# Side-chain choices in a minibinder against Serratia DNA polymerase III subunit theta

The starting design was an 88-residue minibinder that laid its second and third helices against a largely helical surface of its target, DNA polymerase III subunit theta from Serratia.

Target sequence: MSLYYRGYSGNYVGKLHADIAASCVAGKERLNLPVTPALVEAEQPEHLRRYFKQRLEHYRQVAQRLPPEKING

Starting design: SLRERRRAERRILHRLRGNRFVVSVVRTLIEDISREMASEEDFHRMLAALFRVGAKFTNDPKIKRILEELVEESLRDAEAARRAKAAA

Backbone model:
Amino acid sequence: MSLYYRGYSGNYVGKLHADIAASCVAGKERLNLPVTPALVEAEQPEHLRRYFKQRLEHYRQVAQRLPPEKING
Amino acid sequence: SLRERRRAERRILHRLRGNRFVVSVVRTLIEDISREMASEEDFHRMLAALFRVGAKFTNDPKIKRILEELVEESLRDAEAARRAKAAA
Repeated sequence: MSLYYRGYSGNYVGKLHADIAASCVAGKERLNLPVTPALVEAEQPEHLRRYFKQRLEHYRQVAQRLPPEKING
Repeated sequence: SLRERRRAERRILHRLRGNRFVVSVVRTLIEDISREMASEEDFHRMLAALFRVGAKFTNDPKIKRILEELVEESLRDAEAARRAKAAA
């Protein structure tokens, strides 16, 4: 009986939600779909907003890379 | 158990292989979860959380359906890992 569809803490559940929200923003931007990054940031818990912004920058860079580039490690 | 985690990762990414951005994001997040979760139950439970949140955010119905299936699979794997540890 897990409640992981909603995060309440600064642990990995909260960070996971922030990561996915950030990736969604970057994905919508890549497809020219409407998105308001400031509203998505404001929906994050206050203690995770800096983390969210860091991940958003990361996923924006991922979205801008050419698909045929090697990404494996 | 690292071998099992890599096997699960490959299966998941194969199911998502039609969308390069999604594969890149999911690969990154699975590897982050694997580094941070010590137990197999926690690993699979966090995968379920990943897929559940991802299913809410995607507008592609094919991807959404796959992610919803992966939630159920991950929850089963987490419960199996939990039961295996409790029996030890």

Every structure and every effect on binding described here was computed, not measured.

On binder helix 2, F21 sat among target A26, G27, V62 and A63, V25 met target S23 and Y59, and L29 lay against target D19. Binder E36, M37 and M46 gathered around target Y12. Along helix 3, binder M46, L50, V53 and F57 followed a mostly nonpolar strip of the target from V13 to C24.

Each design was built on the best one so far, which I call the template. The starting design was the first template.

## The ends of helix 2 and the middle of helix 3

The F21V/E36H variant was predicted to bind the target less tightly than the template. Valine removed the ring that had lain between target G27 and V62, while histidine replaced the glutamate beside target Y12. The variant could not be placed reliably, so its contacts were unknown. Lost nonpolar bulk at 21 was a plausible cause, but the two swaps could not be separated.

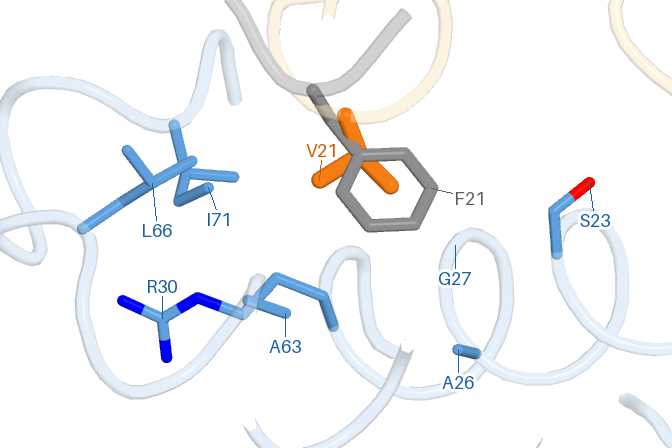
F21V near target G27, A63 and L66, with the old side chain in gray, the new one in orange and target residues in blue. Only one of the repeated predictions is pictured each time, with dashes for its possible hydrogen bonds; the discussion ignores those that don't recur across predictions.

With E36Y/L50W, computed binding came out weaker than for the template. Both swaps introduced large rings, one where the binder had met target Y12 and one where it had met target L16 and I20. Again, no dependable arrangement of the complex emerged. Crowding may have been the trouble, at either position or both.

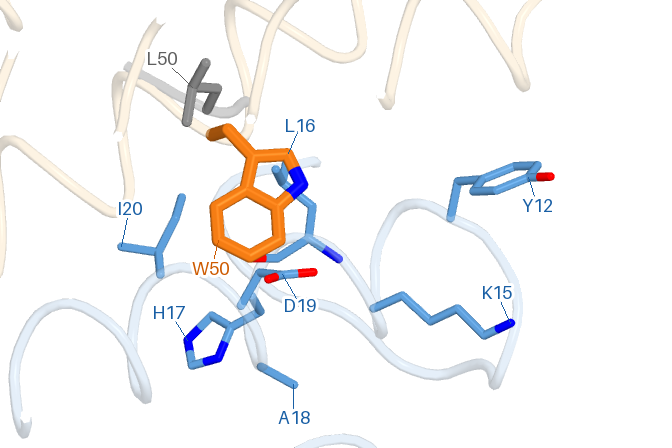
L50W, with the variant overlaid on the template's pose, near target L16, D19 and I20.

The L50M variant looked like neither a better nor a worse binder than the template in the prediction. Methionine reached target L16 and I20 just as leucine had, suggesting that a flexible nonpolar chain of similar size could do the same job. The template kept its leucine.

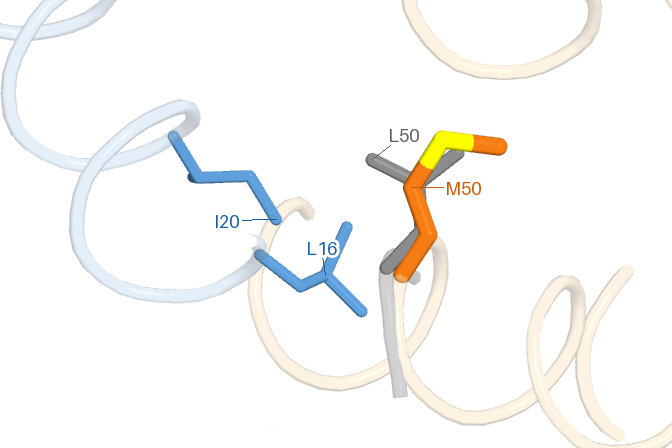
L50M beside target L16 and I20.

For L50V, the call was that predicted binding stayed flat. The shorter valine still met target L16 and I20, although the binder shifted and its F57 lost contact with target H17. Position 50 seemed tolerant of modest nonpolar side chains, and the template was unchanged.

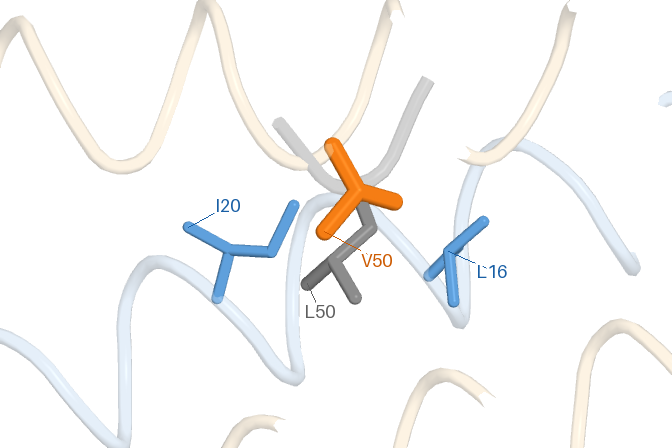
L50V beside target L16 and I20.

## Helix 3 and the loop after it

The A49L/N59H variant was expected to bind more tightly than the template. On helix 3, alanine had only grazed target L16, whereas leucine rested against both V13 and L16. In the loop, asparagine had brushed target K28 and L33, and histidine settled against target L31 and L33.

Both swaps covered more nonpolar surface, so either could have contributed. Elsewhere, binder F21 gained target R30, binder L50 lost target L16, and binder F57 lost target I20. Both swaps were carried forward.

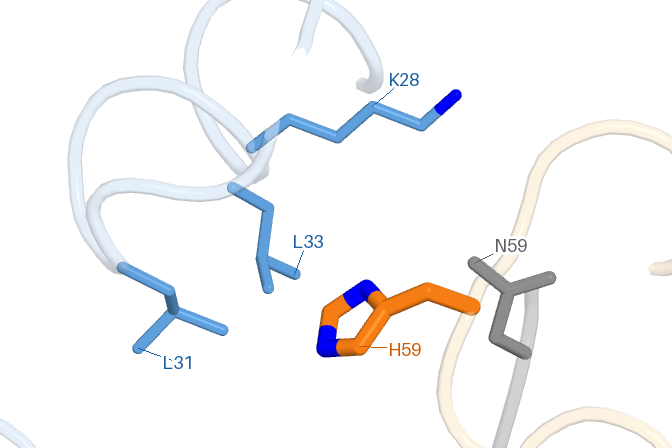
N59H near target K28, L31 and L33.

With V53L, modelled binding came out stronger than for the template. Valine had touched target H17 and I20, and leucine extended that to L16, probably because its extra carbon helped fill the space between the helices. Binder L50 and F57 recovered target L16 and I20 respectively, and binder R20 reached target L66. Binder I33 parted from target L16, and F57 from target A21. This design became the template.

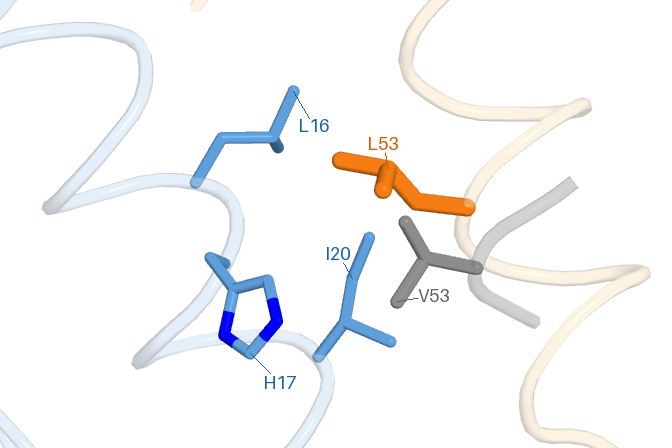
V53L among target L16, H17 and I20.

## Helix 2 and the target's nonpolar strip

The F21L variant looked like a far worse binder than the template in the prediction. The phenylalanine on helix 2 had been surrounded by target A26, G27, R30, V62, A63 and L66, and with leucine the binder had no trustworthy placement. Since this was a lone swap, it suggested that nonpolar character was not enough here. A broad, flat ring probably suited the shallow surface over G27.

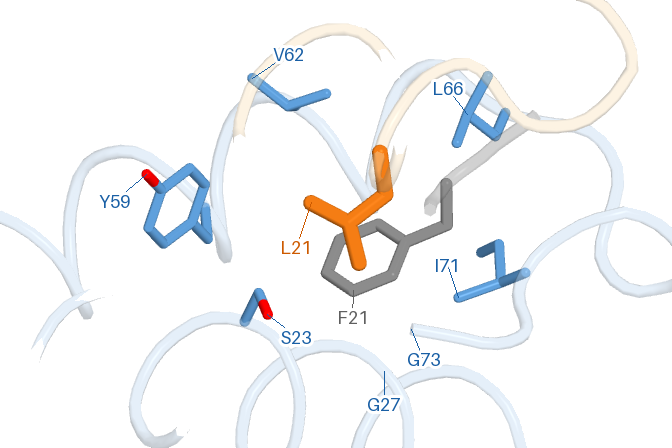
F21L near target G27, Y59, V62 and L66.

For T28K/L49Y, the call was that predicted binding fell sharply. Threonine on helix 2 had lightly touched target R55 and H58, and lysine put a positive charge close to the positive R55. Tyrosine on helix 3 kept leucine's contacts with target V13 and L16 and added packing and a hydrogen bond with H17. Meanwhile, binder F21 lost target R30 and binder L53 lost target L16. Repulsion, tyrosine's bulk or both may have outweighed the new bond. Neither swap was kept.

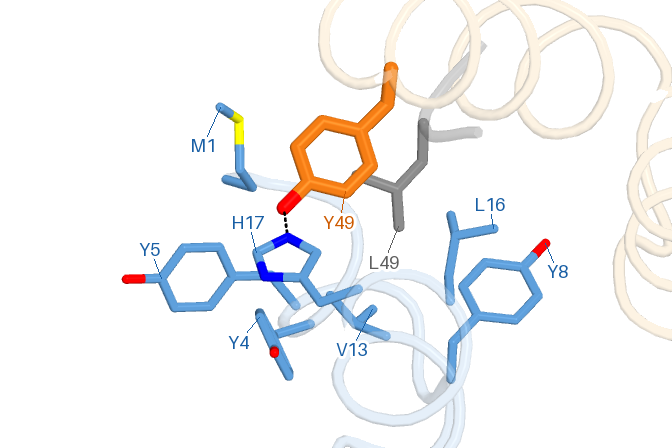
L49Y near target V13, L16 and H17.

The F57R variant was predicted to bind more tightly than the template. Near the end of helix 3, phenylalanine had been leaning on target H17 and I20, while arginine lay along I20, A21 and C24. Binder L29 also gained target I20, and binder I33 gained target Y12. Arginine's long hydrocarbon stem can cover nonpolar surface while its charged tip stays in water, which may explain the fit. The swap joined the template.

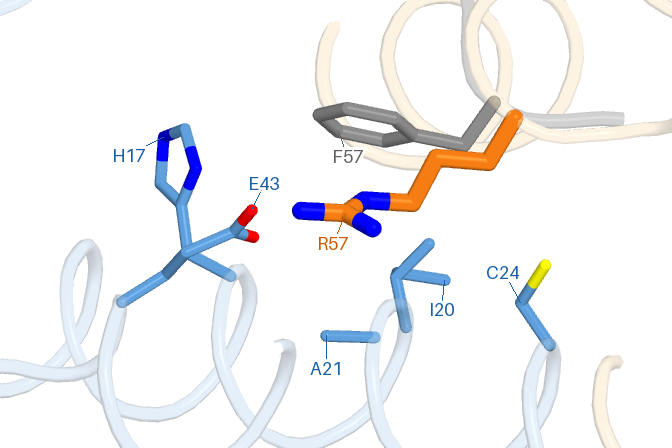
F57R near target H17, I20, A21, C24 and E43.

## Around target Y12 and Y8

With M46V, computed binding came out about equal to the template's. Methionine on helix 3 had spanned target Y12, V13 and L16, but valine met Y8 instead. Binder L29 and I33 also gave up their contacts with target I20 and Y12. The contacts did not explain why these losses cost so little. The template retained M46.

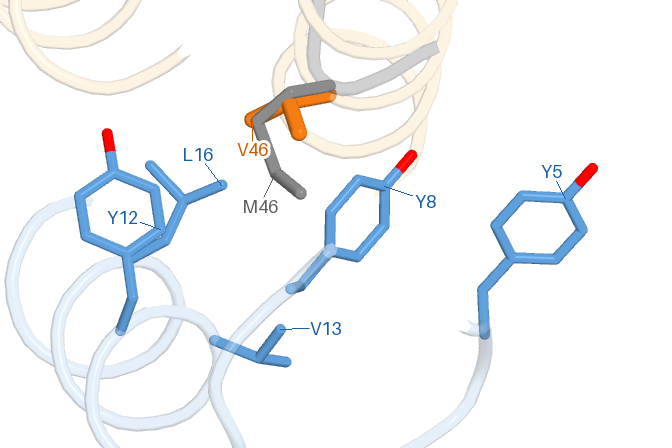
M46V near target Y8, Y12, V13 and L16.

The D32I variant looked like a worse binder than the template when modelled. Aspartate on helix 2 had only skimmed target Y12, and isoleucine made fuller contact with it, so packing alone did not account for the result. This position may have preferred a polar side chain. D32 stayed.

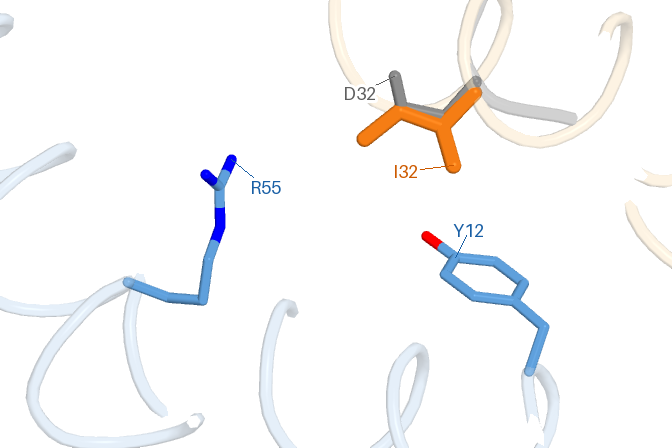
D32I with target Y12 and R55.

For R45I, the call was that predicted binding was flat. Arginine on helix 3 had no consistent partner on the target, and isoleucine reached target Y8. That loop residue apparently offered little reward for a nonpolar contact, and the swap was left behind.

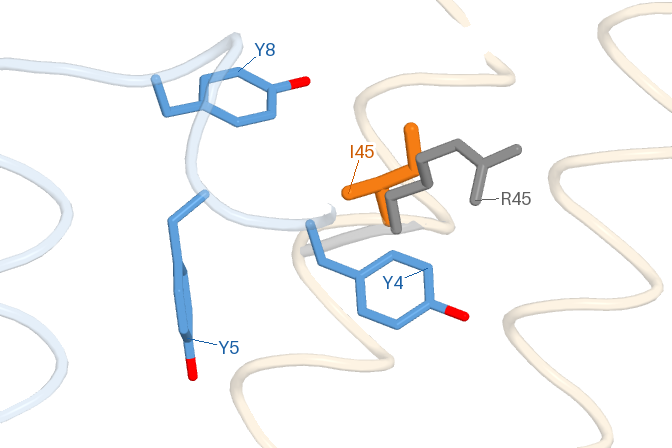
R45I near target Y4, Y5 and Y8.

## Along helix 2

The S24A/E36N variant was expected to bind more tightly than the template. Locally, little changed: alanine grazed target V62 as serine had, and asparagine lay against target Y12 as glutamate had. Elsewhere, binder D32 formed a hydrogen bond to target Y12, and binder R57 formed a salt bridge with target E43.

Alanine may have steadied the helix, or removing a negative charge one turn from D32 may have helped that residue settle. Neither swap was tested alone, and both went into the template.

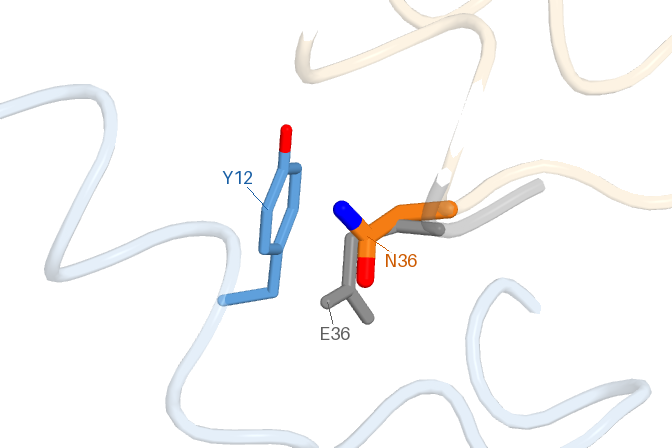
E36N beside target Y12.

With F21I/L29Q, predicted binding came out far weaker than for the template. Isoleucine removed the ring from its broad seat around target G27, Y59 and V62. Glutamine put a polar amide where leucine had covered target L16, D19 and I20. The resulting complex was too uncertain to read contacts from. The outcome agreed with F21L, although L29Q could have shared the blame.

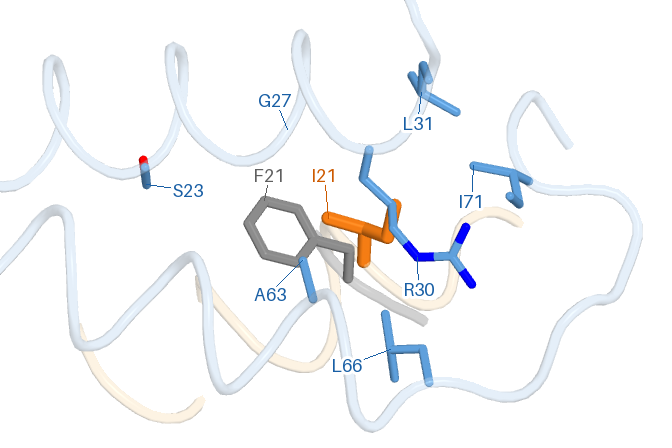
F21I near target S23, G27, R30, A63 and L66.

The D32V variant looked like a worse binder than the template in the calculation. Valine lost the hydrogen bond to target Y12 and found no lasting contact of its own. Binder I33 also left target Y12, and binder M46 left target L16. Isoleucine had fared worse even before that hydrogen bond appeared, so a broader explanation seemed likelier: nonpolar side chains that branch near the backbone may have suited this helical position poorly.

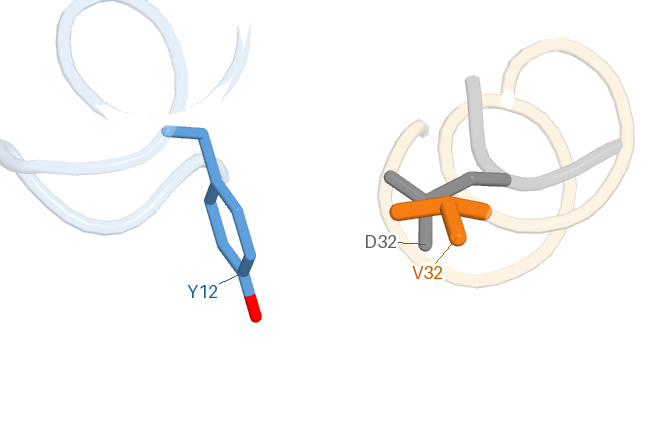
D32V near target Y12.

For T28E, the call was that predicted binding went up. Threonine had scarcely reached target R55, whereas glutamate made a salt bridge with it, and also lay against target H58 and hydrogen-bonded to it. Binder R20 lost target L66, and binder L29 lost target I20. Charge pairing was the likely benefit, consistent with the poor showing of the design that had put lysine here. E28 was carried forward.

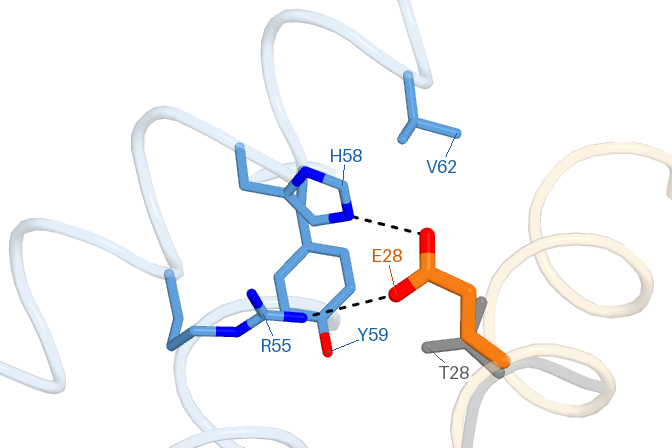
T28E near target R55, H58, Y59 and V62.

## The flanks of helix 3

The R45Q/H59F variant was predicted to bind about as well as the template. Glutamine brushed target Y4, where arginine had had no regular contact. In the loop, histidine by then only grazed target K28, while phenylalanine spread over target G27, K28, L31 and L33. The added contact brought no clear benefit, for reasons the structure did not reveal, and neither swap was kept.

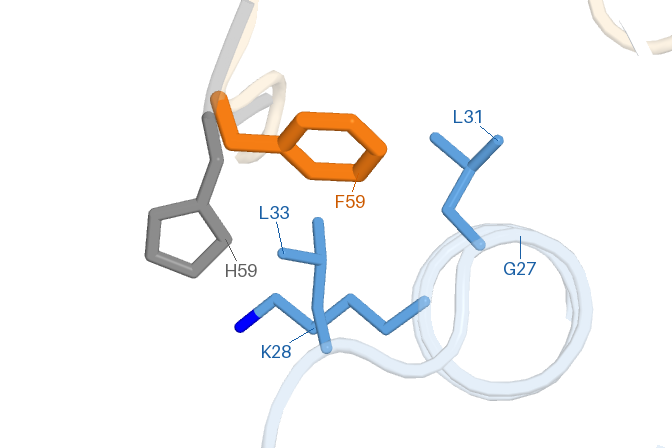
H59F near target G27, K28, L31 and L33.

## The interface as a whole

The best design overall carried S24A/T28E/E36N/A49L/V53L/F57R/N59H. It was predicted to bind far better than the starting design, and its interface was modelled with confidence.

Final design: SLRERRRAERRILHRLRGNRFVVAVVRELIEDISRNMASEEDFHRMLALLFRLGAKRTHDPKIKRILEELVEESLRDAEAARRAKAAA

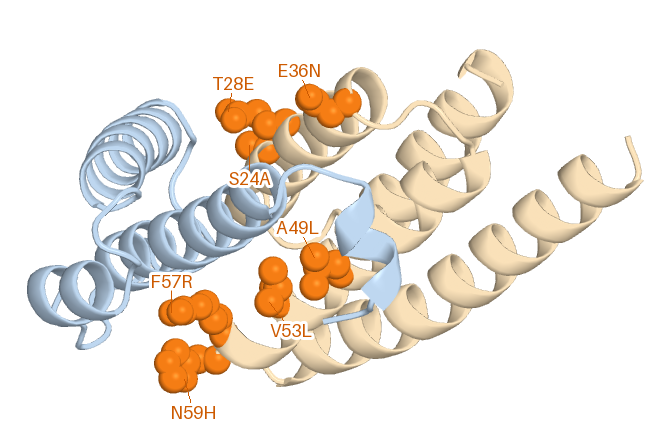
The whole final complex, with the target in pale blue, the binder in pale orange and side chains that differ from the start as orange spheres.

On binder helix 2, the predictions favored phenylalanine at 21, seated around target G27, V62 and L66, with V25 and L29 continuing the nonpolar face. They favored glutamate at 28 for target R55 and H58, and aspartate at 32 for target Y12. Alanine at 24 and asparagine at 36 were supported only as a pair.

On helix 3, they favored medium-sized nonpolar side chains along target V13, L16 and I20. Leucine at 53 helped by itself, leucine at 49 came with histidine at 59 in a favorable pair, and position 50 accepted leucine, methionine or valine. Arginine suited 57, where it could cover target A21 and C24 and reach E43. Extra contact from 45, or from phenylalanine at 59, brought no evident gain.

The predictions argued most directly against trading the ring at 21 for an aliphatic side chain and against isoleucine or valine at 32. On the less certain evidence of paired swaps, they also favored avoiding a positive charge at 28, glutamine at 29 and aromatic rings at 36, 49 or 50.